Fitting a nanobody to DNA polymerase III subunit delta

The surface this nanobody covers lies mostly near the C-terminus of DNA polymerase III subunit delta from Candidatus Gottesmanbacteria. Helices and a connecting loop present hydrophobic side chains there, among polar and charged neighbours. Every structure and outcome here is a computed prediction, with no binding measurement behind it.

Target sequence: MIKTNITFIHGNDVAGSRKLLSDEKEKFPDHEIISLDGVNISISDLINAGDSISLFAPEKLIIVENFFKNKITKEKEELIKYLNSRMHKYLIIFWDNKEIDKKSLTRNFPNAKIICSSYPPLLFKFLDSIGCINSNLLISMFHDLIREKSTEVIFAMIVRQWRLLLIASDLGKPGLSKMAPWQIHKILKQARNFTFKKLFISYRQLLSIDIKIKNGQSPYSLEQLLDIFLLSL

Starting nanobody: QVQLVESGGGLVQAGGSLRLSCTASGRNSDFQMEAWFRQAPGKEREFLATVINKNGYTYYMDSVKGRFTISRDKGKNTVYLQMDSLKPEDTAVYYCTAQRELLSDDHYWGQGTQVTVSS

Predicted complex (target, then binder):
Amino acid sequence: MIKTNITFIHGNDVAGSRKLLSDEKEKFPDHEIISLDGVNISISDLINAGDSISLFAPEKLIIVENFFKNKITKEKEELIKYLNSRMHKYLIIFWDNKEIDKKSLTRNFPNAKIICSSYPPLLFKFLDSIGCINSNLLISMFHDLIREKSTEVIFAMIVRQWRLLLIASDLGKPGLSKMAPWQIHKILKQARNFTFKKLFISYRQLLSIDIKIKNGQSPYSLEQLLDIFLLSL
Amino acid sequence: QVQLVESGGGLVQAGGSLRLSCTASGRNSDFQMEAWFRQAPGKEREFLATVINKNGYTYYMDSVKGRFTISRDKGKNTVYLQMDSLKPEDTAVYYCTAQRELLSDDHYWGQGTQVTVSS
Repeated sequence: MIKTNITFIHGNDVAGSRKLLSDEKEKFPDHEIISLDGVNISISDLINAGDSISLFAPEKLIIVENFFKNKITKEKEELIKYLNSRMHKYLIIFWDNKEIDKKSLTRNFPNAKIICSSYPPLLFKFLDSIGCINSNLLISMFHDLIREKSTEVIFAMIVRQWRLLLIASDLGKPGLSKMAPWQIHKILKQARNFTFKKLFISYRQLLSIDIKIKNGQSPYSLEQLLDIFLLSL
Repeated sequence: QVQLVESGGGLVQAGGSLRLSCTASGRNSDFQMEAWFRQAPGKEREFLATVINKNGYTYYMDSVKGRFTISRDKGKNTVYLQMDSLKPEDTAVYYCTAQRELLSDDHYWGQGTQVTVSS
């Protein structure tokens, strides 16, 4: 078993990576938690945070957010070298809101515990296929996804997809202006496979599922409710 | 209000077959979805199969797929569960359920019918 003082949490499933960060923090209930913005962090920022004296907690947990948001500067390279030469001096969790290339992470932090919370590529293929392929294939993709991600994550992404479809059907391209052009094209095309009325009814069904699960009032599991939902499209 | 009544349960030898019926009585018995569950003693209620009445699509859990068939007779307000290749582990109380609106909160449940499969 390799014990390390550096943990790196990343991935494009931000809600999942935030939960992982919260879970890691809970392992150190008696530590003073110090959060640093990692975008332009310096060695002196780290030393000042890690070496300061706390009257109320003998140990410190340093959290550095978004270290890889910008290009790695020479100053960040020196910080990485400093930490690698002193792996046990600081207890640090890095958290980034995007997926960082694994080769880059292992090169820079060879002894860090690395935890990724990202959406599998199959998830986006599944979401794009709704209304475009037959129900048997769609349900098969859904079951493949459950092996990789929790049903709750997939449900949340289905709800997000339905909101986009509703906007596309109701408002068209202007309602989607924050998305990349290729994403806008895909969602507009997908929305044409439904009437607005069908999208609205289906969205209300998704909300009903959410209420039932949160209140524990369904004789069906979330997986079963989603199977029924997908079959009914 | 609406009442669901199951029938067709009983004792059967392993490898045998039974057909369960669930008849809806009362006014306003237009259901969008009907389903079968079972519960063995000391175990949680288990979903088995459903039929979506508007489009006729059916769905089965892996434990019964290929052995059980759900079907509906709209004219008789009756849903059936044809159970073939029965095993001793299929022994349970079988319940039908119905919903007026798909994926809604309002579930109607029958009282159940006992199925016992002997080895």

Residues are numbered sequentially along each chain, without an antibody numbering scheme. In the starting model, the binder's CDR3 rests against target Q205, I209, I228 and F229, CDR2 meets target D227, L231 and S232, and framework aromatics cover target loop residues P219 and Y220. Each round edits the template, the best binder so far, which is initially the starting nanobody.

Round 1. What does N55G/L102F do? N55 in CDR2 grazes target L231 and S232, while L102 in CDR3 brushes target Q205, I228 and S232.

Prediction: The modelled interface deteriorates, and the variant has no reliable placement. Glycine may loosen CDR2, or phenylalanine may crowd the edge of the site.

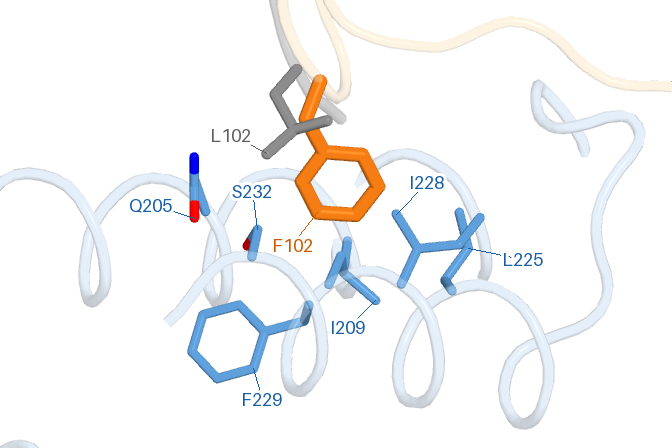
L102F is shown with the old side chain in gray, the new one in orange, and target residues including Q205, I228 and S232 in blue. Here and below, any dashes link polar atoms that lie close in one sampled model; the description keeps to bonds found in a majority of the models.

Round 2. How does T50I/L103M fare? T50 in CDR2 just reaches target I228. L103 in CDR3 nestles against target Q205, I209, I228 and F229, and its backbone hydrogen-bonds to S208 and K212.

Prediction: Predicted binding is weaker, with no dependable pose. Flexible methionine may fit this hydrophobic patch less firmly than leucine, though T50I could also be responsible.

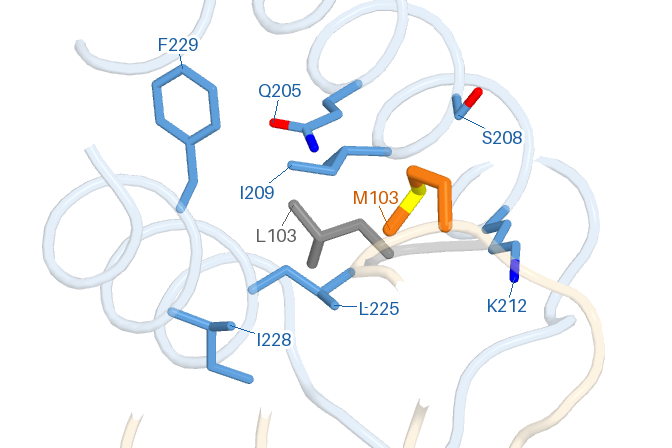
L103M is shown near target Q205, I209, I228 and F229.

Round 3. What follows from N55T/S104R? N55 lightly touches target L231 and S232, and S104 in CDR3 makes a backbone hydrogen bond to target K212.

Prediction: There is a large predicted loss, and the new contacts are uncertain. Arginine brings positive charge near target K212, so repulsion is plausible, while branched threonine may strain CDR2.

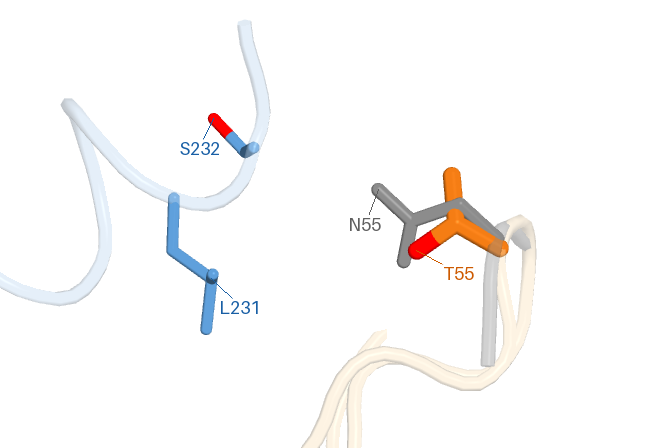
N55T is shown near target L231 and S232, with the variant laid onto the template's pose.

Round 4. What happens with A35M/Y59R? A35 in CDR1 skims target Y220. Y59 in CDR2 lies against target D227 and hydrogen-bonds to it.

Prediction: Predicted binding is reduced, and the binder's position is unresolved. Although arginine could pair with target D227, it may replace the ring's packing poorly. Methionine may also need more room than alanine leaves.

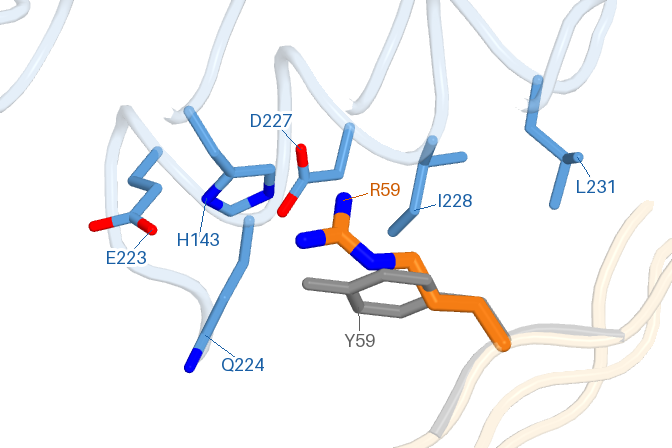
Y59R is shown near target H143, Q224 and D227, with the variant superimposed on the template's pose.

Round 5. How does T58G/L102N compare? T58 in CDR2 has marginal contact with target L231, as L102 does with target Q205, I228 and S232.

Prediction: The modelled interface deteriorates sharply, leaving no trustworthy pose. Such light contacts hardly explain the loss, so these residues may help shape their loops.

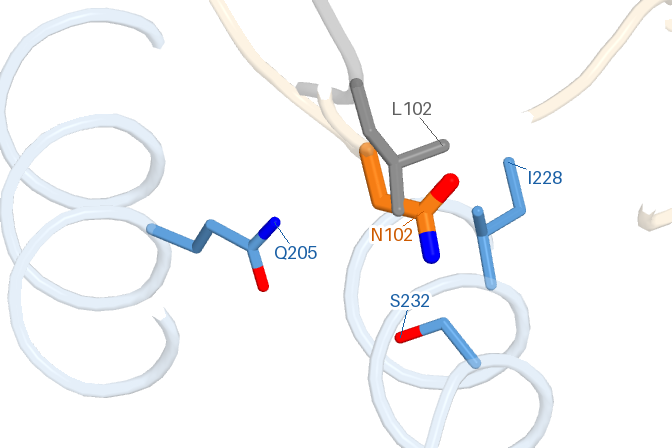
L102N is shown beside target Q205, I228 and S232.

Round 6. What comes of A35Q/S104G? A35 is just within reach of target Y220, and the S104 backbone bonds to target K212.

Prediction: The result is a predicted loss, without a clear placement. Both larger residues tried at binder position 35 accompany losses, which suggests limited room, although neither is tested alone.

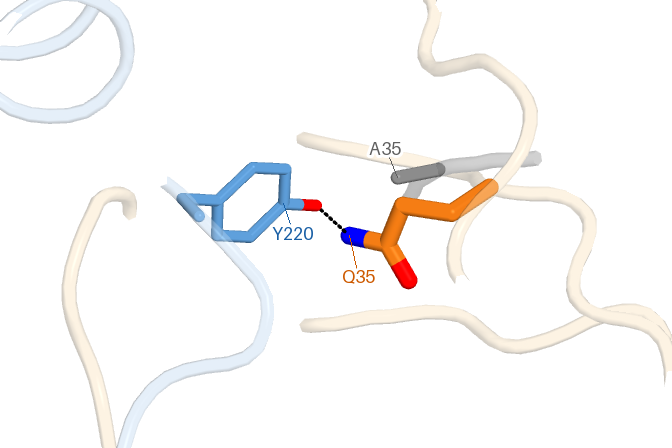
A35Q is shown next to target Y220.

Round 7. What does Q99N/D105S do in CDR3? Q99 grazes target K212 and Y220, and D105 grazes target S208 and K212.

Prediction: Predicted binding is weaker, and no pose is convincing. The faint original contacts offer little explanation, though shortening residue 99 might disturb the loop's support.

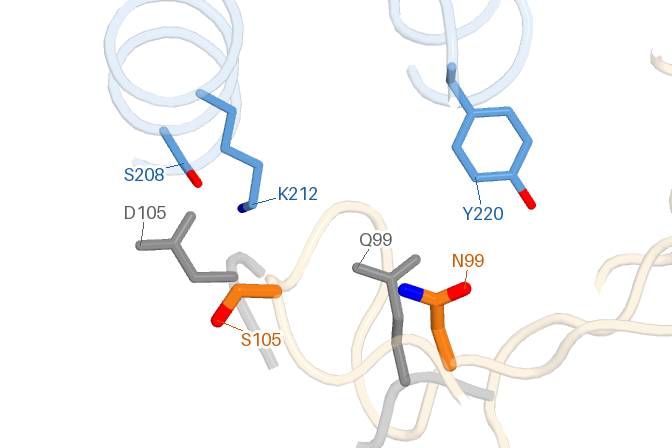
Q99N/D105S is shown with target S208, K212 and Y220.

Round 8. Where does Y57N/S104P lead? Y57 in CDR2 leans on target L231, and S104 offers its backbone to target K212.

Prediction: Predicted binding is reduced, with the new contacts undetermined. Asparagine may be too short to cover target L231, and proline may restrict the backbone that meets K212.

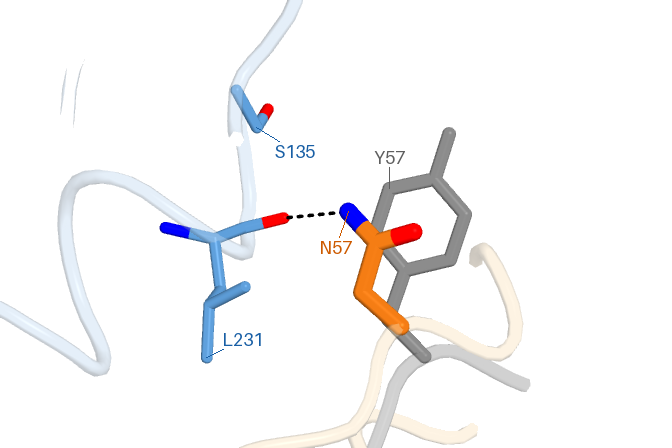
Y57N is shown beside target S135 and L231.

Round 9. What is the effect of N55T/L103P? N55 sits loosely by target L231 and S232, whereas L103 occupies the patch around target I209 and F229.

Prediction: Predicted binding is much weaker, and the model cannot place the binder reliably. Proline probably removes packing and distorts CDR3, but N55T appears in another large loss and may contribute. The starting nanobody remains the template.

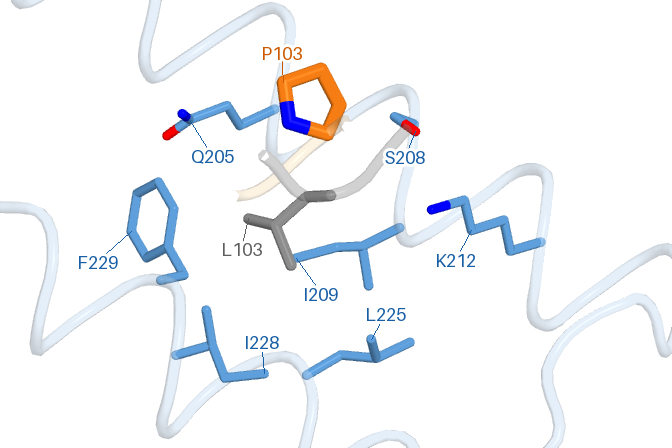
L103P is shown among target S208, I209, K212, I228 and F229.

Round 10. How does L103F/H107Y fare? L103 contacts target Q205, I209, I228 and F229, while H107 in CDR3 rests on target P219.

Prediction: The modelled interface improves greatly, and this variant becomes the template. F103 keeps leucine's packing partners and also reaches target L225, although the backbone bonds to S208 and K212 are not seen here. Y107 stays on target P219 and adds a hydrogen bond to K212. Fuller hydrophobic packing and tyrosine's hydroxyl may both help, and their shares cannot be separated.

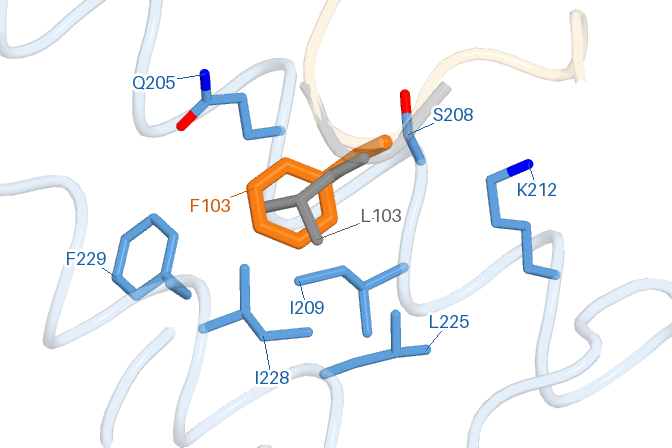
L103F is shown among target Q205, I209, L225, I228 and F229.

Round 11. What happens with Y59Q/T97I? Y59 packs against and hydrogen-bonds to target D227, and T97 in CDR3 brushes target Y220.

Prediction: A large predicted loss follows. Q59 still touches target D227 but bonds to H143 instead, and I97 meets target P219. Binder A35 gains packing on target Y220, and the F103 backbone bonds to target S208. However, binder M33 leaves target I228, and Y107 loses its bond to target K212. These scattered changes suggest that the binder shifts into a poorer fit.

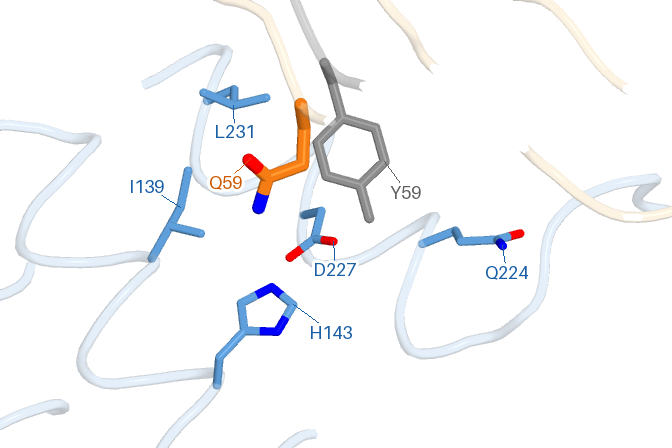
Y59Q is shown near target H143, Q224 and D227.

Round 12. What follows from Y57K/D105S? Y57 lies against target L231, and in this template D105 forms a salt bridge with target K212.

Prediction: Predicted binding is stronger, and both edits enter the template. K57 keeps the contact with target L231 and hydrogen-bonds to S135, while S105 only grazes target K212. Lysine's long chain plausibly preserves packing while carrying a polar tip to a new partner. Neither edit is isolated, but the salt bridge appears dispensable.

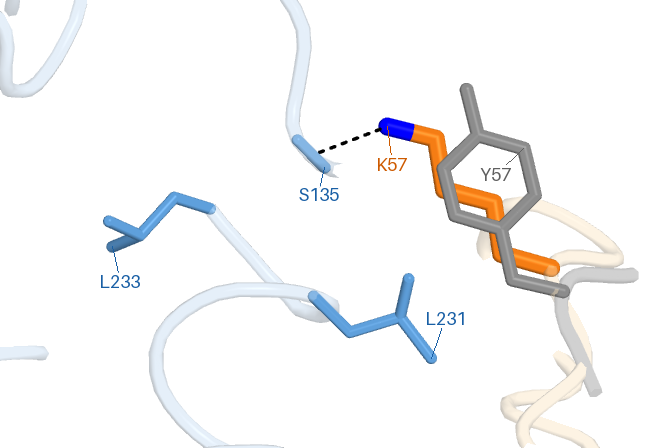
Y57K is shown with target S135, L231 and L233.

Round 13. How does M33L/I52L compare? M33 in CDR1 spans target Y220 and I228, and I52 in CDR2 covers target L231 and S232.

Prediction: Predicted binding is essentially unchanged, so the template stays. L33 retains target I228 but not Y220, and L52 keeps isoleucine's partners. Similar hydrophobic side chains seem to serve about equally well.

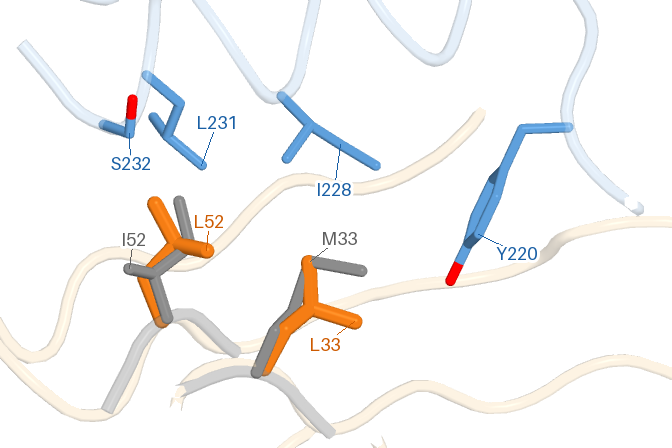
M33L/I52L is shown with target Y220, I228, L231 and S232.

Round 14. What does T58S/S104G do? T58 skims target L231, and S104 bonds through its backbone to target K212.

Prediction: The modelled interface holds roughly steady, and neither edit is kept. Both contacts persist, as fits a backbone bond that needs no serine side chain. This points toward A35Q as the trouble in round 6, though the template differs.

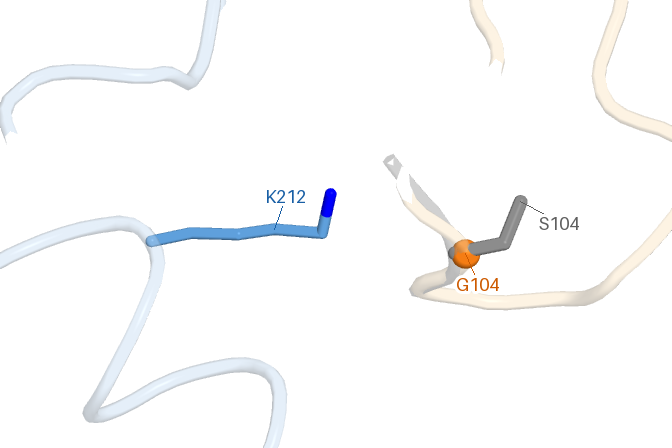
S104G is shown beside target K212.

Round 15. What comes of I52L/G56D in CDR2? I52 rests on target L231 and S232, while G56 has no lasting target contact.

Prediction: There is no clear predicted gain or loss, and the template stands. L52 preserves the packing and D56 finds no steady partner, which probably explains why its charge matters little.

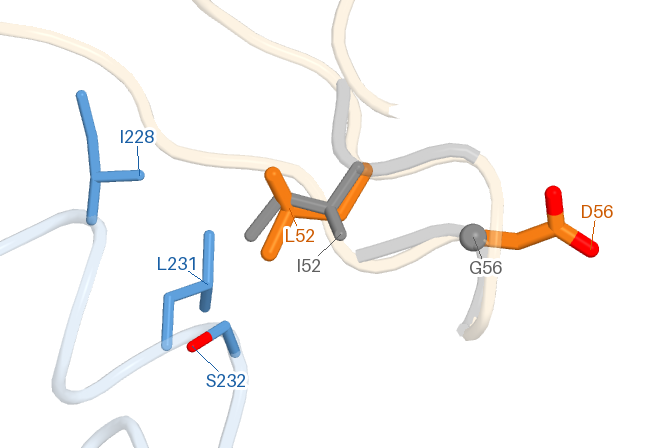
I52L/G56D is shown with target I228, L231 and S232.

Round 16. Where does L102K/F103L lead? L102 lightly touches target Q205, I228 and S232. F103 presses against target Q205, I209, L225, I228 and F229, and in this template its backbone bonds to K212.

Prediction: Predicted binding is greatly reduced, with no reliable pose, and the edits are dropped. Leucine may underfill the space that the ring occupies. Yet every replacement tried for L102 accompanies a loss, so lysine may share the blame.

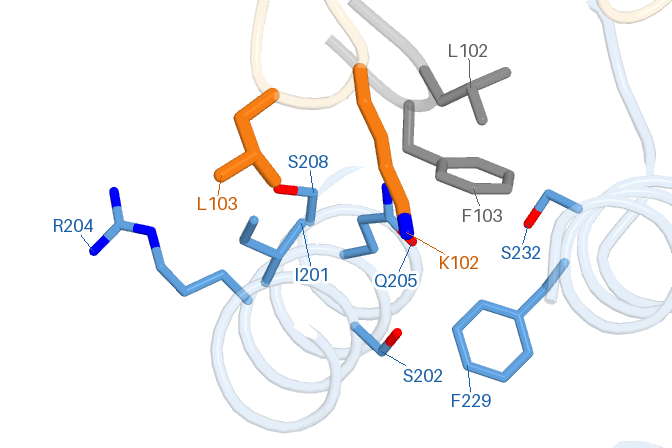
L102K/F103L is shown near target R204, Q205, F229 and S232, with the variant laid onto the template's pose.

Round 17. What is the effect of Q32E/I52L? Q32 in CDR1 makes no consistent target contact, and I52 meets target L231 and S232.

Prediction: Predicted binding is about the same, and the template is retained. E32 also lacks a steady partner and L52 packs as isoleucine does, so the interface presumably feels little difference.

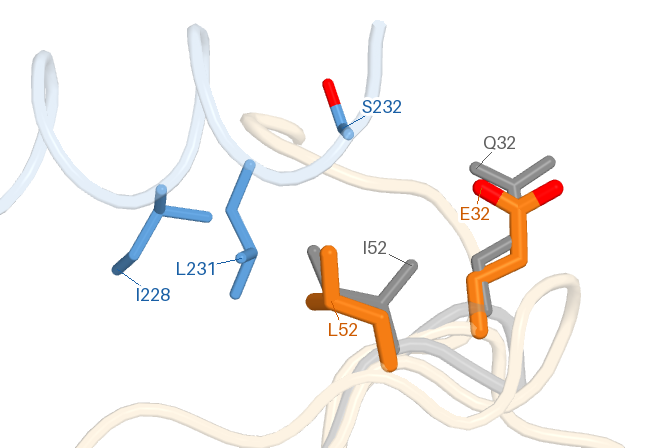
Q32E/I52L is shown with target I228, L231 and S232.

The best design overall is the template from round 12, carrying Y57K/L103F/D105S/H107Y. Its predicted binding is much stronger than that of the starting nanobody, and its interface is modelled with confidence.

Final nanobody: QVQLVESGGGLVQAGGSLRLSCTASGRNSDFQMEAWFRQAPGKEREFLATVINKNGKTYYMDSVKGRFTISRDKGKNTVYLQMDSLKPEDTAVYYCTAQRELFSSDYYWGQGTQVTVSS

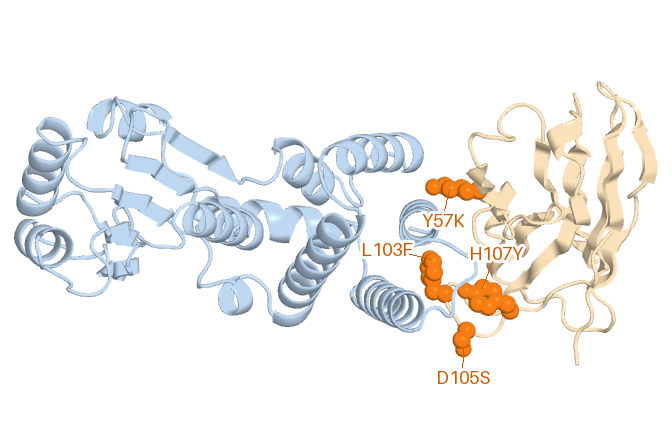
The final complex is shown with the target in pale blue, the binder in pale orange, and side chains that differ from the start as orange spheres.

Against this target, the predictions favor a large hydrophobic ring at binder position 103, facing target I209, L225, I228 and F229, together with a tyrosine at 107 that covers target P219 and hydrogen-bonds to K212. In CDR2 they favor a long side chain with a polar tip at 57, reaching target L231 and S135, and retaining tyrosine at 59 against target D227. Medium hydrophobic residues suit binder positions 33 and 52, while serine or glycine at 104 preserves the backbone bond to target K212. Framework residues F37, F47, M61 and W109 cover target P219, Y220 and Q224, though no round tests them.

The predictions argue against proline at binder positions 103 and 104, arginine at 104, extra bulk at 35, and replacing L102, Y59 or N55, which in the final model hydrogen-bonds to the backbone of target L231. Because the edits come in pairs, each of these preferences remains an inference.